Mutational analysis of an antibody Fv designed against Ribonuclease TUDOR 1

The starting design was a 225-residue antibody Fv, modelled across the strands, loops and a helix of a TNase-like domain of Arabidopsis thaliana Ribonuclease TUDOR 1. All structures and binding effects came from computation rather than measurement.

Target: RRIPAVVEYVLSGHRFKLYIPKITCSIAFSFSGVRCPGRGEPYSEEAISVMRRRIMQRDVEIEVETVDRTGTFLGSMWESRTNVATVLLEAGLAKMQTSFGADRIAEAHLLEQAERSAKNQKLKIWEN

Starting design: VH: QITLKESGPTLVKPTQTLTLTCTFSGFSLSTDGVAVSWIRQPPGKALEWLASINYSDYKRYNPSLKSRLTVTKDTSKNQVVLTMTNMDPVDTATYYCARMDEDILDYWGQGTLVTVSS VL: DIQMTQSPSSLSTSVGDRVTITCRASQDVYSPLAWYQQKPGKAPKLLIYDADNLKSGVASRFSGSGSGTDFTFTISSLQPEDVATYFCQQLRSSLGTFGQGTKLEIK

In silico complex, binder last:
Amino acid sequence: RRIPAVVEYVLSGHRFKLYIPKITCSIAFSFSGVRCPGRGEPYSEEAISVMRRRIMQRDVEIEVETVDRTGTFLGSMWESRTNVATVLLEAGLAKMQTSFGADRIAEAHLLEQAERSAKNQKLKIWEN
Amino acid sequence: QITLKESGPTLVKPTQTLTLTCTFSGFSLSTDGVAVSWIRQPPGKALEWLASINYSDYKRYNPSLKSRLTVTKDTSKNQVVLTMTNMDPVDTATYYCARMDEDILDYWGQGTLVTVSS
Amino acid sequence: DIQMTQSPSSLSTSVGDRVTITCRASQDVYSPLAWYQQKPGKAPKLLIYDADNLKSGVASRFSGSGSGTDFTFTISSLQPEDVATYFCQQLRSSLGTFGQGTKLEIK
Repeated sequence: RRIPAVVEYVLSGHRFKLYIPKITCSIAFSFSGVRCPGRGEPYSEEAISVMRRRIMQRDVEIEVETVDRTGTFLGSMWESRTNVATVLLEAGLAKMQTSFGADRIAEAHLLEQAERSAKNQKLKIWEN
Repeated sequence: QITLKESGPTLVKPTQTLTLTCTFSGFSLSTDGVAVSWIRQPPGKALEWLASINYSDYKRYNPSLKSRLTVTKDTSKNQVVLTMTNMDPVDTATYYCARMDEDILDYWGQGTLVTVSS
Repeated sequence: DIQMTQSPSSLSTSVGDRVTITCRASQDVYSPLAWYQQKPGKAPKLLIYDADNLKSGVASRFSGSGSGTDFTFTISSLQPEDVATYFCQQLRSSLGTFGQGTKLEIK
């Protein structure tokens, strides 16, 4: 089920600190199966910038799909009914993780289409 | 259980090239978001990041040492190799390799002390 | 690059006391900051990542807080096994700069 949240910080293009009003707690949250470039890699700061402009201190909805062994919640996020991972994928600022499993990701087909579009246009991460 | 272990010479003469091997188990460098980093610590001093290599073969080097450093990997052997040229007594330190997962250094090897002395 | 300054450089206190260590960054780091424990002759051990997230398996007496340039590490009730050097690392920039460390001892 989708849960209201507020984005407190953008830690990377795919990792965030979220406040969950219903439980009055903040959580570590990351996209399931979608990854941006790591620190120091090309386009890492641009991915962070895009997410800060899009979601920083805004109301979003999340769906928690699993939790990793470090205690980070993995899931999907929507802002104004847009799956925000598509914004990154369409811009060539993120990749889908091949090992994660599409059946574990909300709207996986939509994300795959966004990634394919960026690949075909050779955008950013896909330029070579 | 994730483990990393550094191996190589413990004594190196000035101007020689240091080659260290990190052998790890419990994870693979073929996993998205994973990297291995090299960090050193001179006796009684702060840690200094040297280099890293990630799952997609992207390499990063400390800019002040870049001309002396090379990092490579062999994913099938679970190994990462650091080469550092033109060693000097100021390079005496404990050298660590560590796993980086989503840019977090979560597991470290025990370290190996490398002494640079004539 | 981002310089990390820890305070204090050493601290001596009693079992059961609350311990506070700070790191100040020369530039904004926001929350990608880690805290490590290093016992003599041992490798560093990660305790806290992203400023305030406790790594799985780490005792709950350890905590972190802060954002931007000012970060705090706390031990709520010092235990004998907590004698170590503690240091921070900023993880926003490609250099991954470490603080110089705080040596913690028991009186």

Numbering is sequential along each chain. Binder residues are marked VH or VL, and unmarked residues belong to the target.

In the starting pose, VH Tyr58, VH Arg60, VH Asp103 and VL Leu91 gathered around the target's Gly38–Pro42 loop. VH Glu102, VL Asp50 and VL Asp52 formed salt bridges with Arg35, Arg15 and Lys17, respectively. At the helix, VL Tyr30 lay against Arg52 and VL Arg92 paired with Glu45. Each candidate was made from, and compared with, the best design so far, termed the baseline.

(1) In mutant VH Gly33Val, predicted target binding was greatly diminished. The CDR-H1 glycine had only grazed Arg35, yet the mutant could not be placed confidently. The starting pose may have left little room for a side chain here.

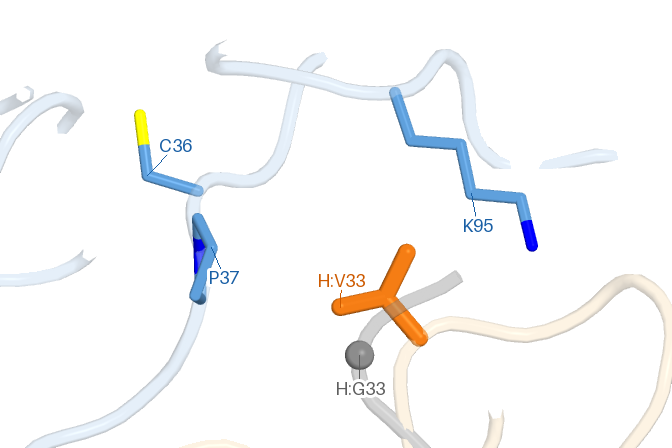
VH Gly33Val near Cys36, Pro37 and Lys95, with the previous binder overlaid on the new pose (old residue gray, new side chain orange, target residues blue). Throughout, dashed lines are the polar contacts of just the one model drawn; the text goes by what most predictions agree on, which may be fewer bonds.

(2) The sequence containing VH Asp103His was predicted to bind far more loosely. The CDR-H3 aspartate had rested against Gly38 and Arg39 and hydrogen-bonded to the Arg39 backbone, whereas histidine gave no reliable pose. A compact acid probably suited this arginine-bearing loop better than a ring.

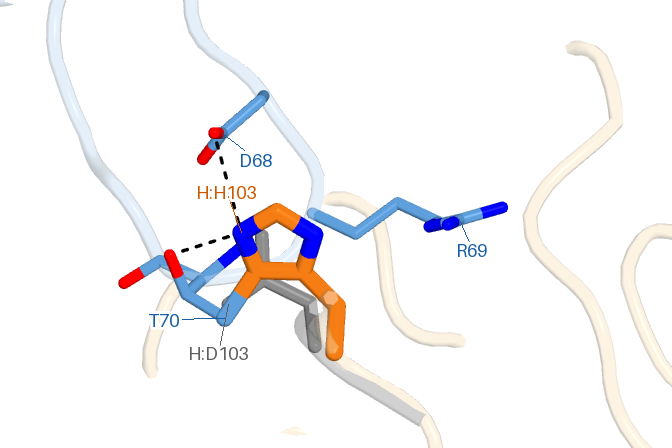
Overlay of VH Asp103His, with Asp68, Arg69 and Thr70.

(3) VH Gly33Lys/Asn54His/Asp103Trp was judged about neutral for predicted binding, and the baseline was kept. The pose, however, changed. The original residues had contacted Arg35, Glu41 and Gly38–Arg39, respectively. Now VH Lys33 formed a salt bridge with Glu79, VH His54 met Gln57 and Arg58, and VH Trp103 lay against Glu8, Met56 and Gln57. The tie therefore did not show that the original interface tolerated these residues.

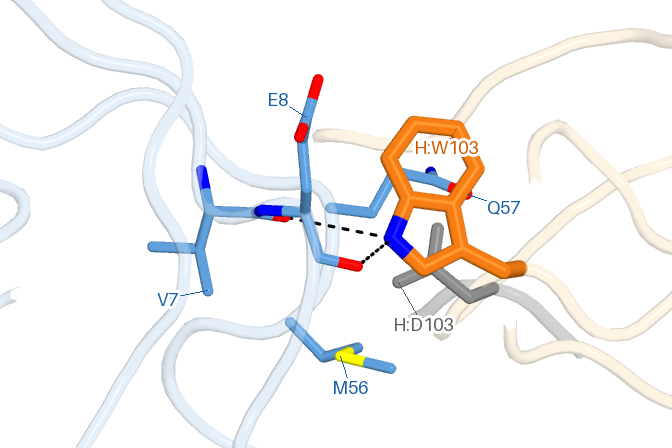
Overlay of VH Asp103Trp, with Val7, Glu8, Met56 and Gln57.

(4) With VH Arg60Asp, computed affinity fell sharply. The CDR-H2 arginine had hydrogen-bonded to the Arg39 backbone, and the mutant had no dependable pose. Beyond losing that bond, the mutation may have put an unfavorable negative charge near the loop's carbonyls and Glu41.

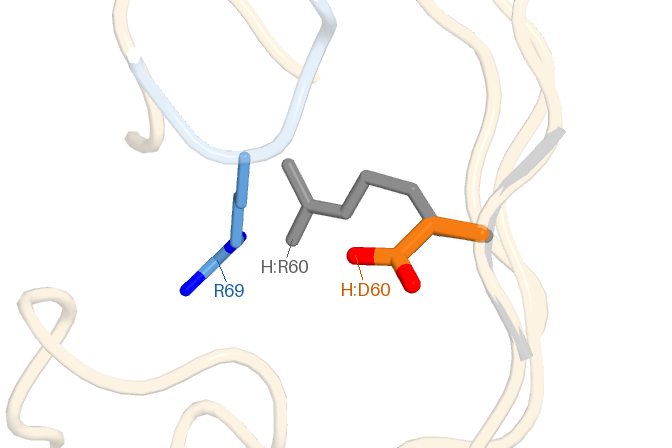
Overlay of VH Arg60Asp, with Arg69.

(5) VH Gly33Glu/Glu102Thr with VL Ser94Ala was predicted to be strongly detrimental relative to the baseline. VH Glu102 had engaged His14 and Arg35, while VH Gly33 and VL Ser94 had merely brushed the target. No trustworthy pose emerged. Salt-bridge loss and crowding at VH position 33 were plausible but inseparable causes.

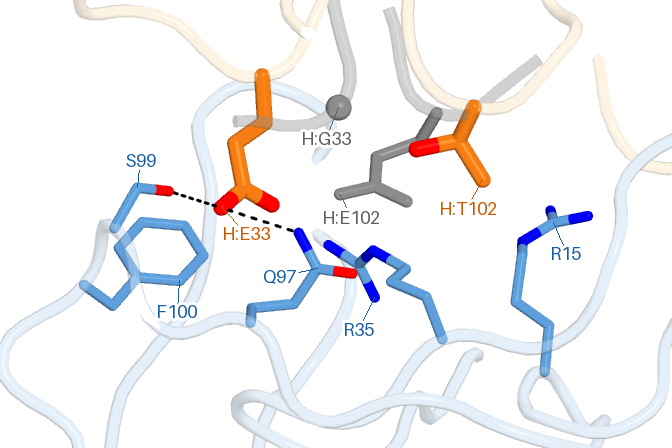
Overlay of VH Gly33Glu/Glu102Thr, with Arg15, Arg35, Gln97, Ser99 and Phe100.

(6) VH Arg60Tyr/Tyr107Trp with VL Asp50Glu severely impaired modelled binding and left the pose uncertain. VH Arg60 had bonded to the Arg39 backbone, VL Asp50 had contacted Leu11 and Arg15, and VH Tyr107 had lacked a steady partner. Glutamate kept the charge but lengthened the side chain; no single mutation could be blamed.

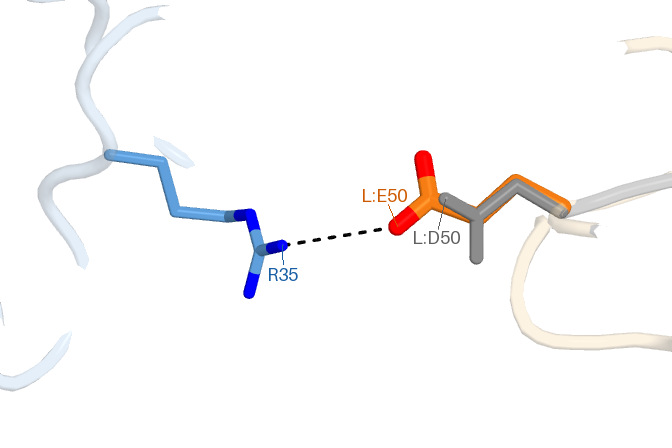
Overlay of VL Asp50Glu, with Arg35.

(7) In mutant VL Val29Ile, predicted binding was greatly diminished, and no pose could be assigned with confidence. The CDR-L1 valine had made no consistent target contact, so the contacts did not explain this result.

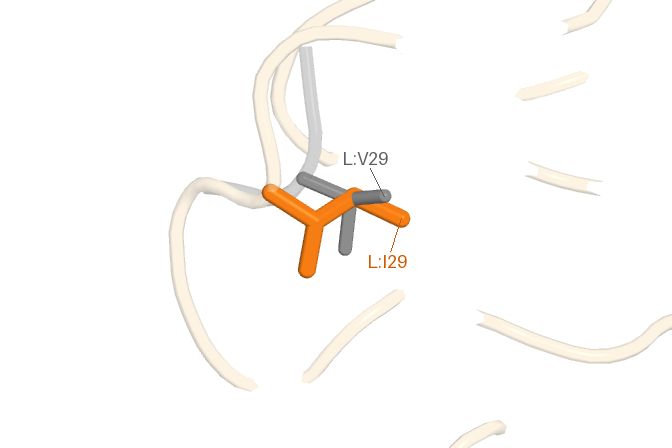
Overlay of VL Val29Ile, with no target residue near enough to draw.

(8) The sequence containing VH Asp103Tyr and VL Leu91Asp was predicted to bind far more loosely. Both original residues had packed against Arg39 and hydrogen-bonded to it, and the candidate could not be reliably positioned. Adding a bulky ring while removing a hydrophobic neighbor may have spoiled the fit around this arginine.

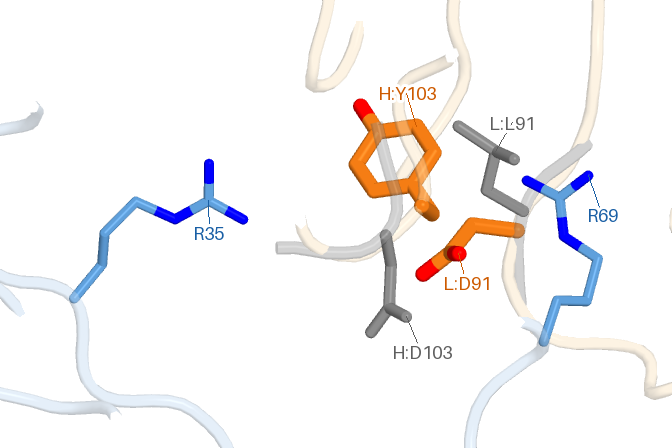
Overlay of VH Asp103Tyr and VL Leu91Asp, with Arg35 and Arg69.

(9) VL Pro32Arg was judged a gain for predicted binding and became the baseline. The CDR-L1 proline had scarcely reached Leu11, whereas arginine lay against it and hydrogen-bonded to its backbone. These contacts apparently outweighed the nearby positive charge of Arg15 and the loss of contacts from VH Asp32 to Gln97 and VH Tyr58 to Gly40.

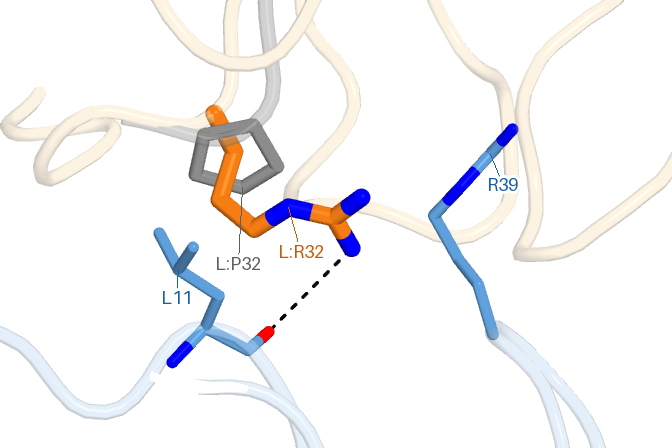
VL Pro32Arg, with Leu11 and Arg39.

(10) With VL Tyr30Gln, computed affinity probably fell, and the baseline was retained. Tyrosine had packed against both Tyr9 and Arg52, but glutamine kept only Tyr9. The broad ring may have spanned them better, although several VH contacts also shifted.

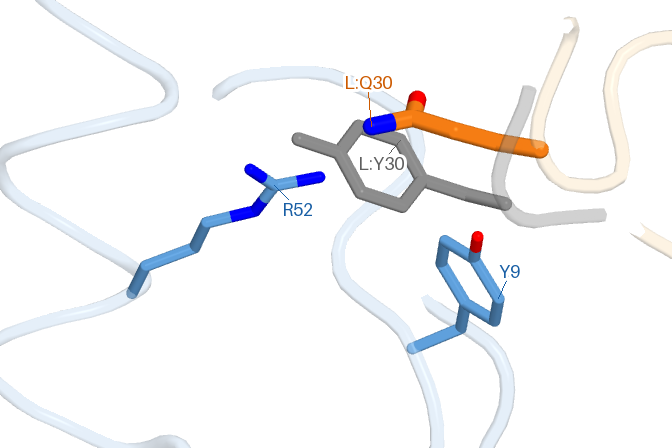
VL Tyr30Gln, with Tyr9 and Arg52.

(11) VL Asn53Ser/Arg92Glu was predicted to be strongly beneficial, and both mutations were carried forward. In the baseline, VL Arg92 of CDR-L3 had only skimmed Arg39 and Glu45. Glutamate instead formed a salt bridge with Arg52, and VL Tyr30 gained packing against Met56. VL position 53 went from a marginal contact with Ala28 to no steady contact. Charge reversal beside a basic surface was the likelier cause, although it was not tested alone.

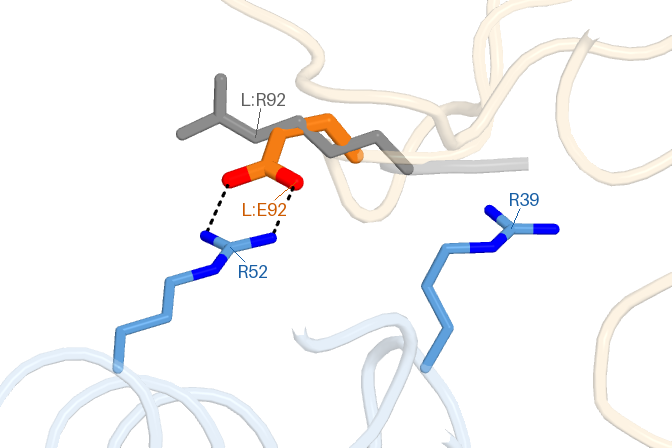
VL Arg92Glu, with Arg39 and Arg52.

(12) VH Arg60Ser with VL Arg32Ala severely impaired modelled binding and was not retained. VH Ser60 only grazed the loop where arginine had packed and hydrogen-bonded. VL Ala32 lost both the packing and the backbone bond at Leu11. This candidate alone could not apportion the loss between the two shortened side chains.

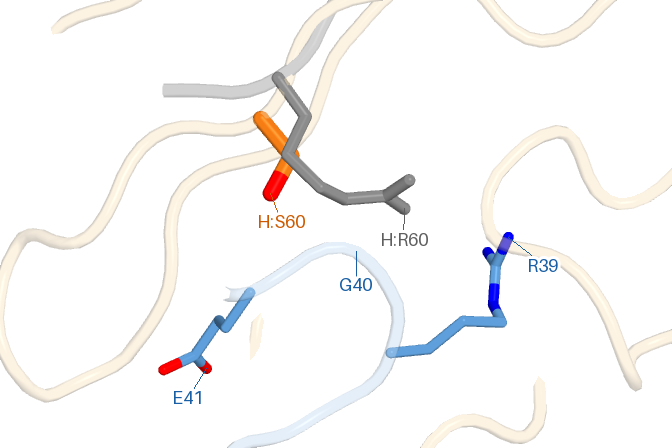
VH Arg60Ser, with Arg39, Gly40 and Glu41.

(13) In mutant VL Ser94Gln, predicted binding was diminished, so serine was kept. Both residues hydrogen-bonded to Arg39 through their own backbone. Glutamine added packing against Gly40, but VL Tyr30 lost Tyr9, suggesting that the longer side chain disturbed the fit elsewhere.

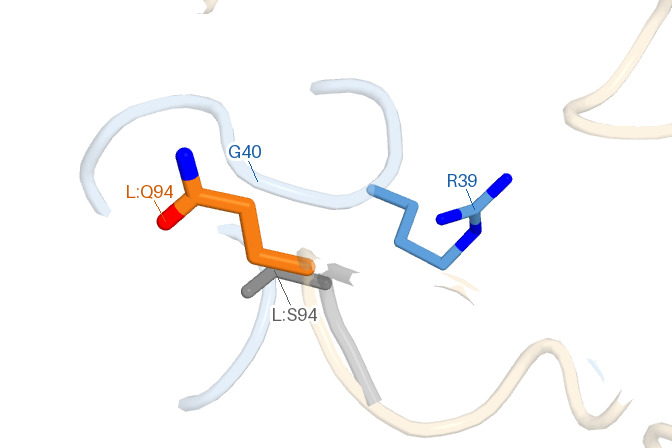
VL Ser94Gln, with Arg39 and Gly40.

(14) The sequence containing VH Asp32Glu/Arg60Ser and VL Ser31Ala was predicted to bind more tightly and became the baseline. VH Asp32 had hardly reached Arg35 and Gln97, whereas the longer glutamate hydrogen-bonded to Gln97, Thr98 and Ser99. VH Ser60 gave up the Arg39 backbone bond but also removed a like-charge pairing. VL Ala31 preserved packing against Tyr9, and VH Glu102 gained a salt bridge with Arg15. The reach of VH Glu32 plausibly helped, but was not isolated. Tolerance of VH Ser60 here suggested that VL Arg32Ala had been the costlier change in candidate 12.

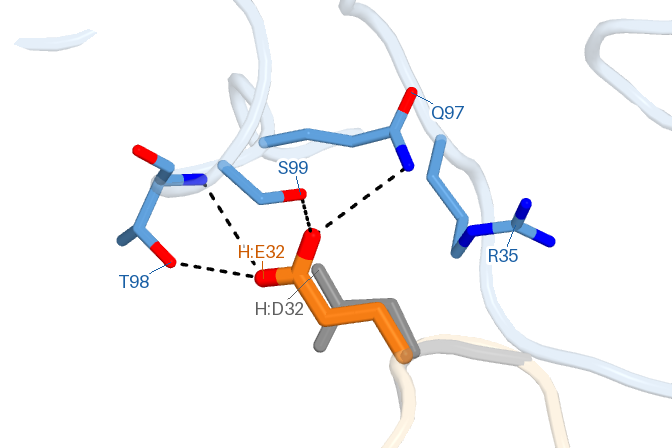
VH Asp32Glu, with Arg35, Gln97, Thr98 and Ser99.

Candidate 14 was the best design overall, carrying VH Asp32Glu/Arg60Ser and VL Ser31Ala/Pro32Arg/Asn53Ser/Arg92Glu. Its interface was confidently modelled, and its predicted binding was far better than that of the starting design.

Final design: VH: QITLKESGPTLVKPTQTLTLTCTFSGFSLSTEGVAVSWIRQPPGKALEWLASINYSDYKSYNPSLKSRLTVTKDTSKNQVVLTMTNMDPVDTATYYCARMDEDILDYWGQGTLVTVSS VL: DIQMTQSPSSLSTSVGDRVTITCRASQDVYARLAWYQQKPGKAPKLLIYDADSLKSGVASRFSGSGSGTDFTFTISSLQPEDVATYFCQQLESSLGTFGQGTKLEIK

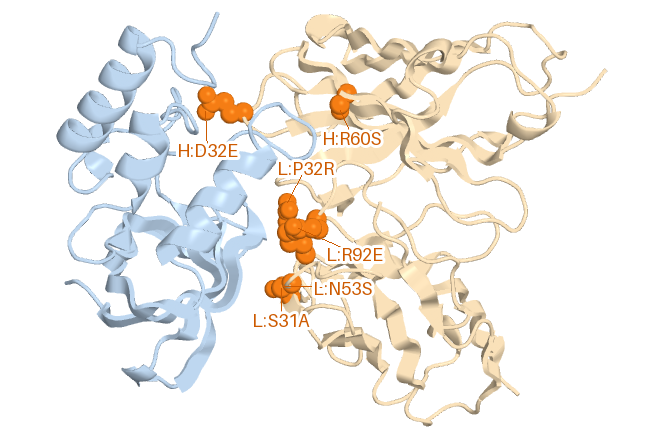
The final complex, with the target pale blue, the binder pale orange and side chains that differ from the start as orange spheres.

Overall, the predictions favored acidic side chains facing the target's basic residues: VH Glu102 at Arg15 and Arg35, VL Asp50 at Arg15, VL Asp52 at Lys17 and VL Glu92 at Arg52. They also favored a compact acid at VH 103, with VL Leu91 packed alongside Arg39, and long hydrogen-bonding side chains at VL 32 (arginine, to the Leu11 backbone) and possibly VH 32 (glutamate, to Gln97–Ser99). An aromatic ring was probably preferred at VL 30. For this pose, they argued against replacing VH Gly33, placing rings at VH 103 or aspartate at VH 60, and enlarging VL Val29 or VL Ser94.